# Fitting a minibinder to a helix-turn-helix protein

How can a small protein grip a surface that is oily in the middle and charged at its edges? This helix-turn-helix protein from Pseudomonadota presents aromatic and aliphatic side chains flanked by glutamates and arginines. Covering the nonpolar patch sheds water favorably, but covering a charge is costly unless it finds a partner.

Target: MVTPPHREGGQVQFIDRRVPHRSTDSRINTLLDYLQQHVPESHDFDALAQQVSMSRRTLTRHFQKSTGMSIGEWISSERIRRSQELLETTDRSVERVSEQVGFQSAITFRQAFRQKPGVSPFEWRKTFRGAVNALLHAISDRAVARRRRWLQSPSAWRVK

Starting binder: SRERAWAEIHRRTLAKRRFYRRKPHPSERDRLRLWISEQIIDILEDPDASDDELRDVRNVFRPVFLNQ

A model of the two together, with the target as the first chain:
């Protein structure tokens, strides 16, 4: 999961001190907030640069510096993260999930998903649900075992 | 070696619980992970936890927290 940089309005400090600045860092943070709200949409990177008053080259450089990845990589990574949530919490098909998070095709989605987290979307859903179901059974068994121990206490004292 | 593996899972899960508890606008996925972390901690801190329960903890920890 990629978390946007922290925002603290009205504070101006040295750039290397992890305090948001009104200059370049502030504009990259504004773009990240925008992208977070528009992840499924198609993006024109020249338009994004204009939106934050940067050239395309300046945006590319500062985005990489601030986030450690390209804008395209960031968007793809965020789409994958959101697809994992849908795979975990809904029964939507892989194709529907791909469309919902903004991939142009299910083929592209499967390729990106297989690079990271490294398994197919179908395998992700299956493994995640299997593991969670095993945990749910353990919780249920604990409740039964705890109730059984409690009931057996009366049995023990009755022998007397 | 096995005791180190459980202690490491415990330490990491405590950190995950703290992270998710402090998250200001948790998604449905975040809420699920908080709940899972709480169940793992409950099992790991129970001196009566069975070997099967401990195995289930190990099997859920990786796909939930390490394959993100």
């Amino acid at each position: 999961m990629v978390t946007p940089p922290h925002r603290e309005g009205g504070q101006v400090q040295f750039i290397d001190r992890r305090v948001p600045h009104r200059s370049t860092d502030s504009r990259i943070n504004t773009l990240l907030d925008y992208l977070q709200q528009h992840v499924p949409e198609s993006h024109d990177f020249d338009a994004l640069a204009q939106q934050v008053s940067m050239s395309r080259r300046t945006l590319t450089r500062h985005f990489q510096k601030s986030t450690g990845m390209s804008i395209g990589e960031w968007i793809s990574s965020e789409r994958i993260r959101r697809s994992q949530e849908l795979l975990e919490t809904t029964d939507r098909s892989v194709e529907r999930v791909s469309e919902q998070v903004g991939f142009q095709s299910a083929i592209t989605f499967r390729q990106a998903f297989r690079q990271k987290p490294g398994v197919s979307p179908f395998e992700w859903r299956k493994t995640f649900r299997g593991a969670v179901n095993a945990l749910l059974h353990a919780i249920s068994d604990r409740a039964v075992a705890r109730r059984r121990r409690w009931l057996q206490s009366p049995s023990a004292w009755r022998v007397k | 070696s096995r005791e180190r593996a459980w202690a490491e899972i415990h330490r990491r899960t405590l950190a995950k619980r703290r992270f998710y508890r402090r998250k200001p606008h948790p998604s449905e996925r975040d809420r699920l992970r908080l709940w899972i972390s709480e169940q793992i901690i409950d099992i790991l801190e129970d001196p009566d936890a069975s070997d099967d329960e401990l195995r289930d903890v190990r099997n859920v920890f990786r796909p939930v927290f390490l394959n993100q």

All structures and binding outcomes here are computed by a model, not measured.

Initially, binder helices 2 and 3 cover target Phe128, Leu135 and Ile139. On one side, binder Arg29 and Arg33 pair with target Glu88; on the other, binder Asp42, Asp46 and Glu53 pair with target Arg142. Each trial makes substitutions in the binder and is compared with the working design, the best so far.

## Trial 1: p.Phe19His + p.Gln39Glu + p.Asp46Ala

Problem: What follows from changing one residue each in helix 1, helix 2 and the following loop?

Solution: Predicted affinity is essentially unchanged, so the working design stays. Position 19 remains off the interface, and Glu39 rests on target Ile139 as glutamine did. The pose shifts: binder positions 46 and 42 lose their salt bridges to target Arg142, but binder Asp48 forms one, perhaps compensating.

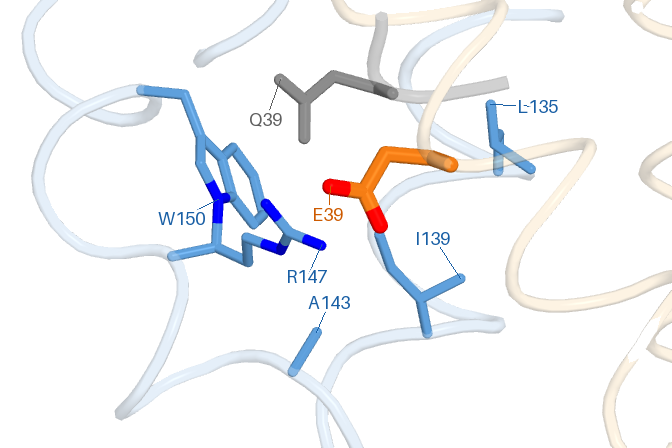
The p.Gln39Glu site near target Leu135 and Ile139, with the old side chain gray, the new one orange and target residues blue. In every panel, a dashed line is a polar contact in that particular model; a bond that most other predictions lack is treated as absent in the text.

## Trial 2: p.Asp46Glu

Problem: Does a longer acid in the loop matter?

Solution: The variant performs comparably in silico and is not kept. Glu46 still touches target Arg142 but pairs with target Arg149 instead. In the shifted pose, binder Asp42 loses its bridge and Gln39 reaches target Leu135. These exchanges apparently balance.

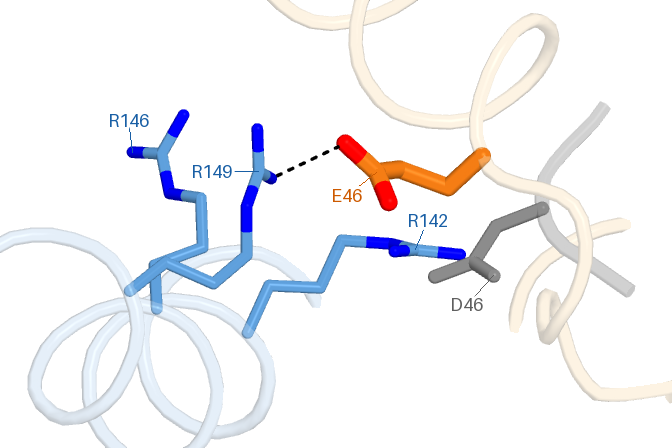
The p.Asp46Glu substitution with target Arg142, Arg146 and Arg149.

## Trial 3: p.Ile40Leu

Problem: What does moving one methyl branch in helix 2 do?

Solution: It is expected to enhance affinity greatly, and the variant becomes the working design. Ile40 has no steady target contact, and Leu40 only grazes target Leu135. Binder Gln39 gains contact with target Leu135 and Pro63 with target Ala131, while Asp56 leaves target Ala134. Leucine suits helices better than β-branched isoleucine and may seat this one better, but the contacts alone hardly explain so large a gain.

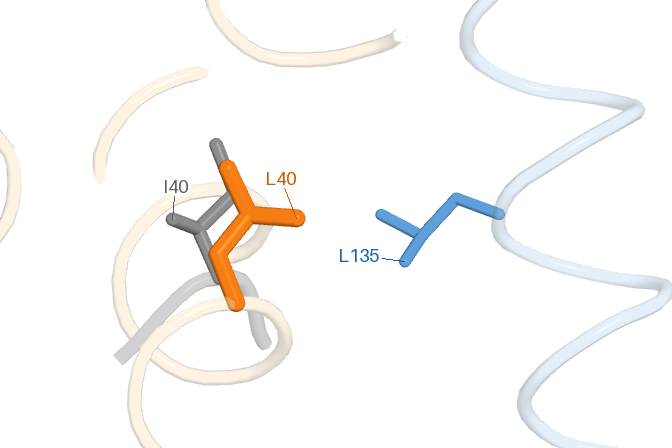
The p.Ile40Leu substitution beside target Leu135.

## Trial 4: p.Glu53Asp + p.Val64Ala

Problem: How does helix 3 fare with two shorter side chains?

Solution: The variant underperforms badly in silico and is dropped. Glu53 pairs with target Arg142 and Val64 lies against target Phe128, but after substitution no reliable binding pose emerges. Reduced acid reach, lost nonpolar cover or both could be responsible.

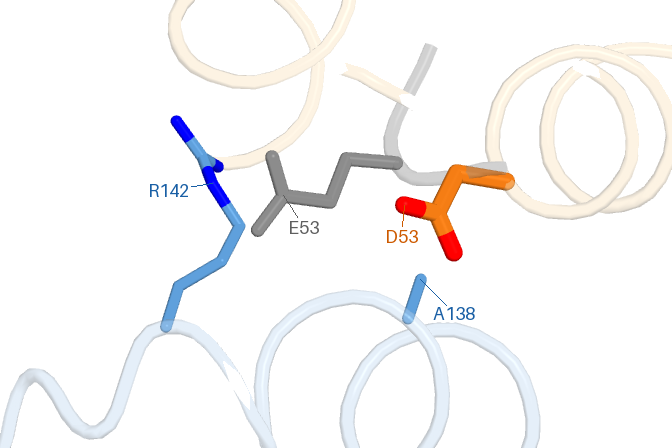
The p.Glu53Asp site with target Ala138 and Arg142.

## Trial 5: p.Phe19His + p.Pro63Val

Problem: What happens with histidine in helix 1 and valine in helix 3?

Solution: Together they outperform the working design in silico, and both are carried forward. Val63 keeps proline's contact with target Ala131 and adds target Thr127, although binder Asp42 loses its bridge to target Arg142. Valine also restores a backbone NH for helical hydrogen bonding. Since position 19 stays off the interface, valine is the likelier contributor, but it is not tested alone.

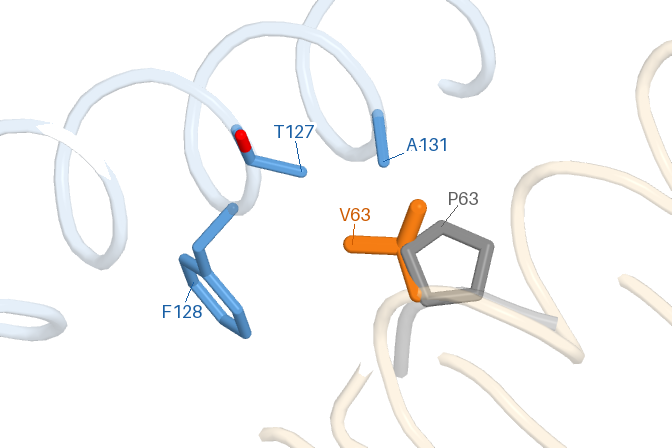
The p.Pro63Val substitution with target Thr127, Phe128 and Ala131.

## Trial 6: p.Leu32Arg + p.Ser37Leu + p.Arg62Pro

Problem: What comes of arginine and leucine in helix 2, with proline in helix 3?

Solution: A large reduction in affinity is expected, and the set is discarded. Leu32 covers target Phe128, whereas Arg32, in a shifted pose, merely brushes target Thr89. Positions 37 and 62 have no steady target contact either way, though proline could distort its helix. Lost packing and distortion are both plausible causes.

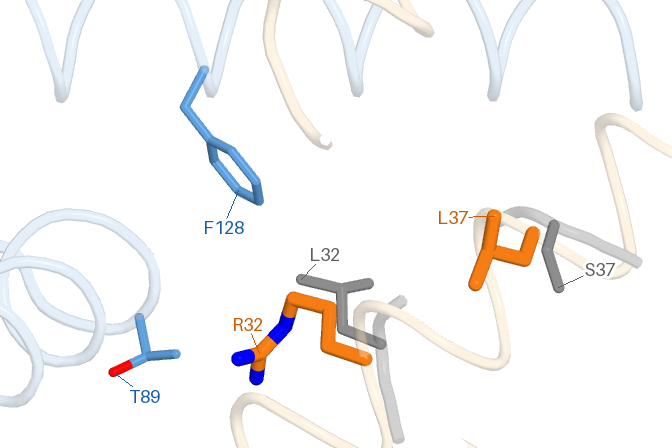
The p.Leu32Arg + p.Ser37Leu substitutions with target Thr89 and Phe128.

## Trial 7: p.Arg29Val + p.Asn67Phe

Problem: How do nonpolar residues fare in helix 2 and the tail?

Solution: This pair underperforms in silico and is not retained. Arg29 hydrogen-bonds to target Gln84 and pairs with target Glu88; valine can do neither and only touches target Glu85 as the pose shifts. Phe67 meets target Trp124 as asparagine did. The lost polar bonds are the likelier cost.

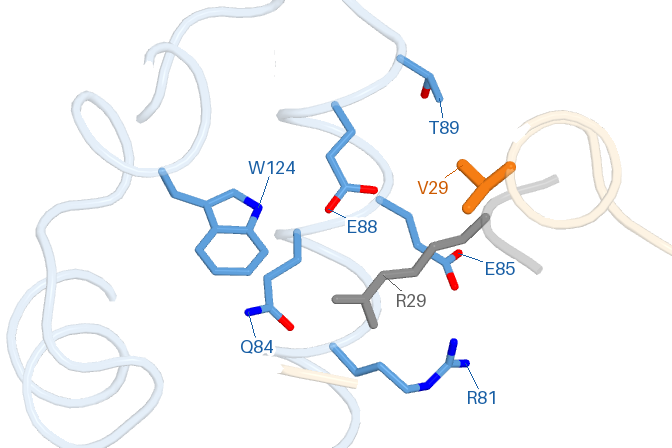
The p.Arg29Val site with target Gln84, Glu85 and Glu88.

## Trial 8: p.Arg29Leu + p.Leu32Glu + p.Gln39Glu

Problem: What if helix 2 becomes more acidic?

Solution: Predicted affinity falls sharply, so the working design stands. No dependable pose is found. The substitutions remove Arg29's bonds and put acids where Leu32 meets target Phe128 and Gln39 meets target Leu135 and Ile139. Glu39 is tolerated in trial 1, which casts more suspicion on the other two.

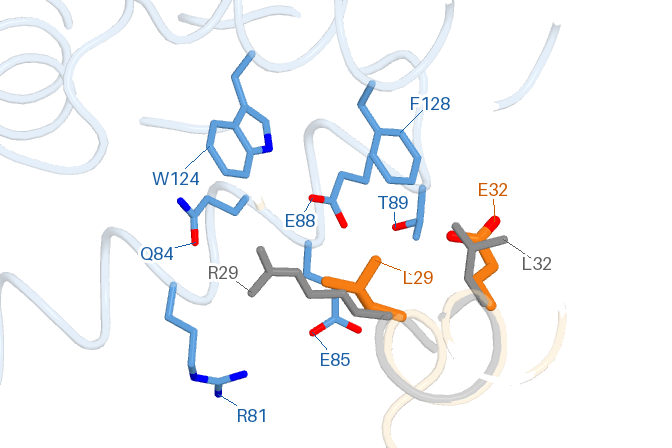
The p.Arg29Leu + p.Leu32Glu variant laid onto the earlier pose, with target Gln84, Glu88 and Phe128.

## Trial 9: p.Leu32Ile + p.Gln39Leu + p.Val60Ala

Problem: What does reshaping both helices with aliphatic residues do?

Solution: The result is level in silico, and nothing is adopted. Ile32 keeps target Phe128 and adds Thr89, Leu39 keeps glutamine's partners, and Ala60 holds target Leu135 but loses Ala131. The pose shifts, drawing binder Trp35 and Ile36 toward target Val132. The nonpolar patch seems to accept more than one packing arrangement.

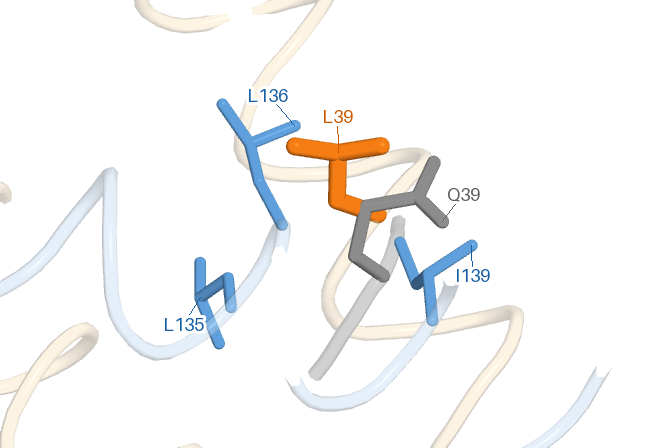
The p.Gln39Leu substitution with target Leu135, Leu136 and Ile139.

## Trial 10: p.Arg29Tyr + p.Ile43Phe

Problem: How do two aromatic rings in helix 2 fare?

Solution: They are expected to reduce affinity and are left behind. Phe43 extends isoleucine's contact with target Arg142 to Leu135, Ala138 and Ile139. However, Tyr29 loses the bonds to target Gln84 and Glu88, and the shifted pose breaks binder Glu53's bridge to target Arg142. Broader packing and new polar contacts elsewhere apparently cannot compensate.

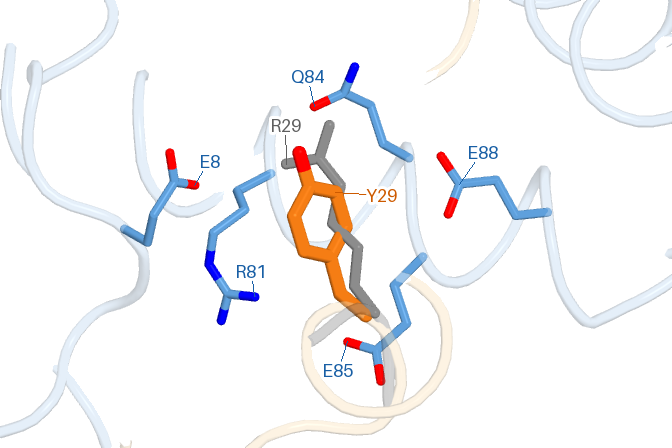
The p.Arg29Tyr site, with the old binder laid onto the new pose, near target Arg81, Gln84, Glu85 and Glu88.

## Trial 11: p.Glu28Asn

Problem: Does neutralizing an acid in helix 2 matter?

Solution: Predicted affinity holds steady, and Glu28 stays. Asparagine preserves a backbone hydrogen bond with target Glu85 and removes the like-charge pairing with it. Contact with target Thr89 disappears, as does binder Asn67's with target Trp124. Either the repulsion is mild or these losses offset its relief.

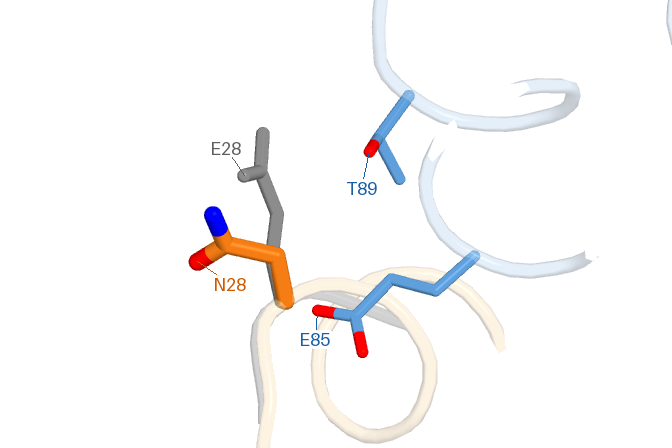
The p.Glu28Asn substitution with target Glu85 and Thr89.

## Trial 12: p.Ile43Asn + p.Val60Leu + p.Val64Leu

Problem: What about an amide in helix 2 and two leucines in helix 3?

Solution: This combination underperforms by a wide margin in silico and is rejected. Ile43 touches target Arg142, Val60 meets target Ala131 and Leu135, and Val64 meets target Phe128; the variant cannot be placed with confidence. Leucines may crowd the interface, or asparagine may weaken helix 2.

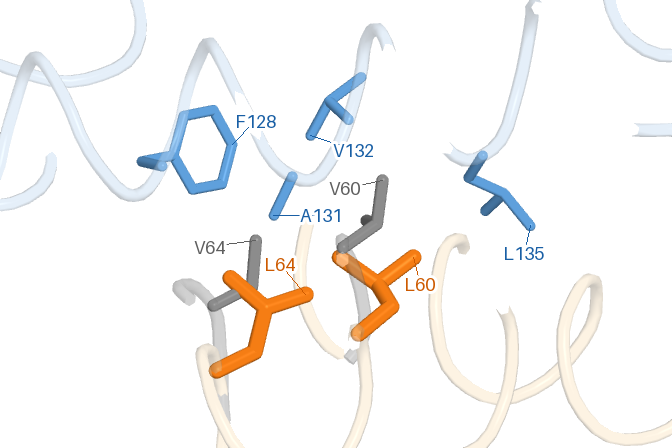
The p.Val60Leu + p.Val64Leu sites with target Phe128, Ala131 and Leu135.

## Trial 13: p.Leu40Ile + p.Val63Pro

Problem: What if these two positions revert to their starting residues?

Solution: Affinity is expected to drop steeply, so Leu40 and Val63 remain. Ile40 loses leucine's contact with target Leu135, and Pro63 retains target Thr127 but not Ala131. This agrees with trials 3 and 5 without separating the two effects.

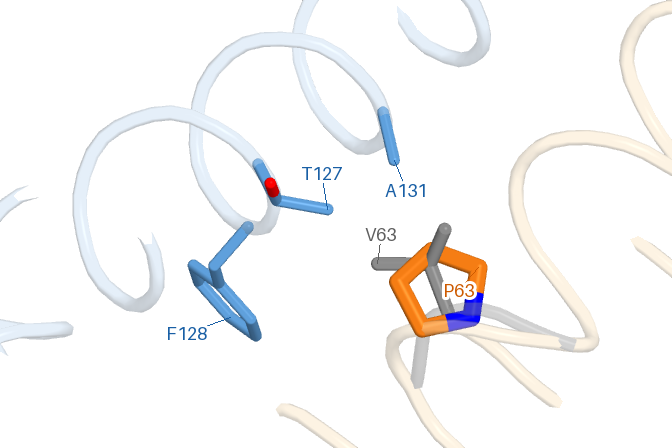
The p.Val63Pro substitution with target Thr127, Phe128 and Ala131.

## Trial 14: p.Ala49Pro

Problem: What does proline do between helices 2 and 3?

Solution: It makes no appreciable difference in silico and is not kept. Neither residue steadily touches the target, and loops often accommodate proline. Binder Leu40 loses contact with target Leu135 at no evident cost, suggesting that leucine's value lies beyond that contact.

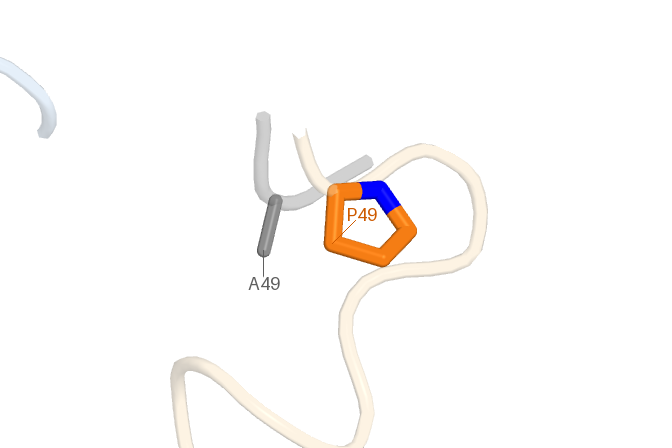
The p.Ala49Pro substitution, with no target residue close enough to draw.

## Trial 15: p.Arg29Phe

Problem: How does phenylalanine alone compare with arginine here?

Solution: It underperforms in silico, and Arg29 stays. The ring lies against target Glu85 and Glu88 but supplies neither the salt bridge to Glu88 nor the hydrogen bond to target Gln84. This isolated substitution suggests that the position needs arginine's polar chemistry as well as bulk.

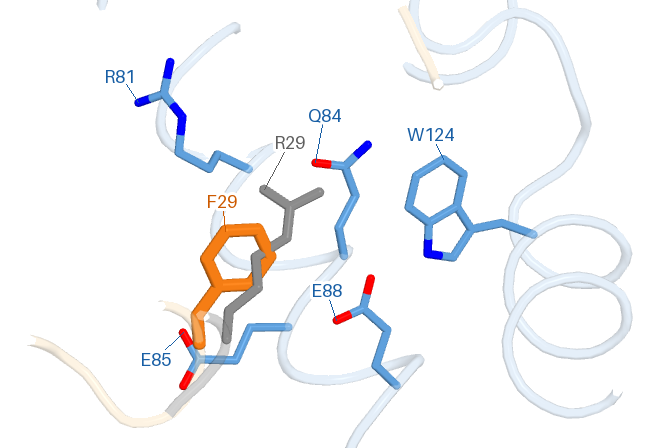
The p.Arg29Phe substitution with target Gln84, Glu85 and Glu88.

## Trial 16: p.Asp46Ala + p.Ser50Thr + p.Asp56Thr

Problem: What follows from removing two acids and adding two threonines around the loop and helix 3?

Solution: The set is expected to enhance affinity, and all three substitutions enter the working design. Ala46 gives up the bridge to target Arg142, which binder Asp48 takes over. Position 50 stays off the interface. Thr56 packs against target Ala134, which Asp56 no longer reaches. Threonine's methyl plausibly suits that small nonpolar neighbor, but no substitution can be credited separately.

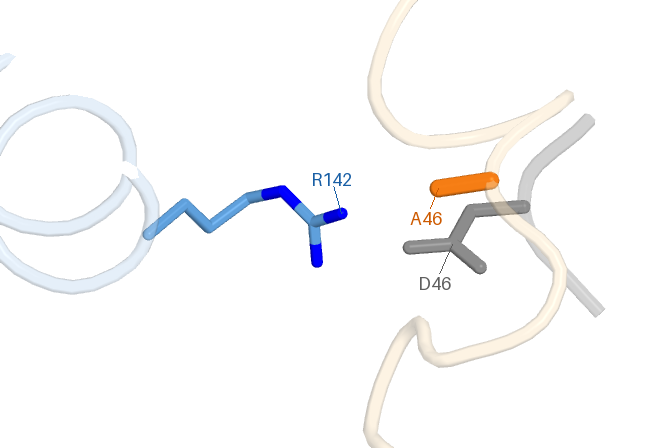
The p.Asp46Ala substitution beside target Arg142.

## Trial 17: p.Lys16Glu + p.Arg31Lys

Problem: What do a charge reversal in helix 1 and a conservative swap in helix 2 do?

Solution: The variant matches the working design in silico and is not adopted. Neither position steadily contacts the target before or after, which may explain the indifference. Binder Glu28 loses its contact with target Thr89.

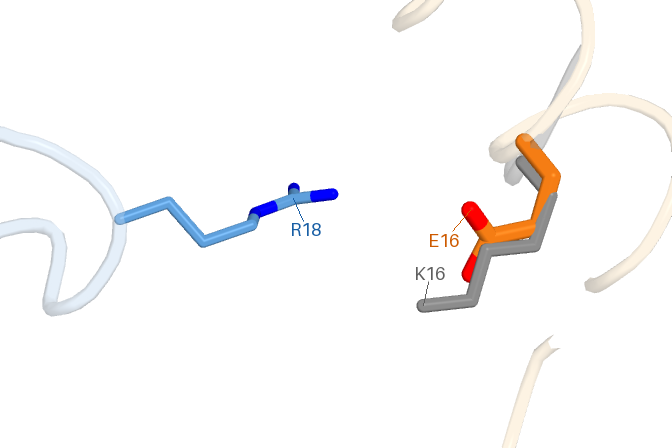
The p.Lys16Glu site with target Arg18.

## What this target asks of a binder

The best design comes from trial 16 and carries p.Phe19His + p.Ile40Leu + p.Asp46Ala + p.Ser50Thr + p.Asp56Thr + p.Pro63Val. It far outperforms the start in silico, with a confidently predicted interface.

Final binder: SRERAWAEIHRRTLAKRRHYRRKPHPSERDRLRLWISEQLIDILEAPDATDDELRTVRNVFRVVFLNQ

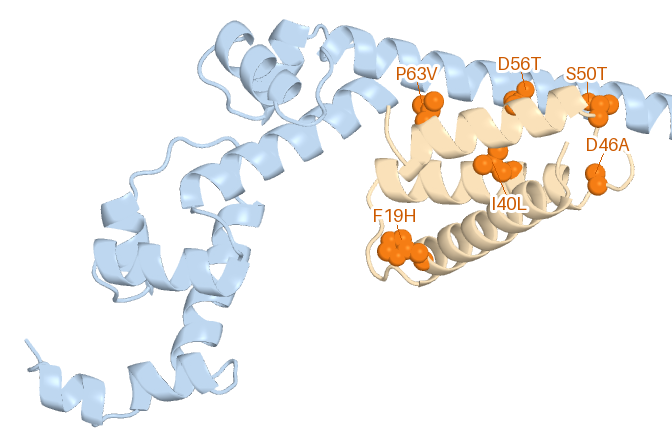
The final complex, with the target pale blue, the binder pale orange and side chains differing from the start as orange spheres.

The predictions favor a nonpolar center: binder Leu32 and Val64 on target Phe128, Trp35 on target Leu136 and Ile139, and Ile36, Leu40 and Val60 around target Leu135. Leucine is strongly preferred to isoleucine at 40, while 39 tolerates varied chemistry. The modestly sized binder Val63 and Thr56 cover target Thr127, Ala131 and Ala134.

At the edges, the predictions favor complementary charge. Binder Arg29 and Arg33 meet target Glu88, with Arg29 also bonding to target Gln84. Binder Glu53 and Asp48 meet target Arg142, and Asp48 also reaches target Arg149; an acid at 46 appears dispensable.

They argue against replacing Arg29 with nonpolar or aromatic residues. On evidence from combined substitutions only, they also discourage charge at 32, resizing Val64, shortening Glu53 and placing proline within helix 3.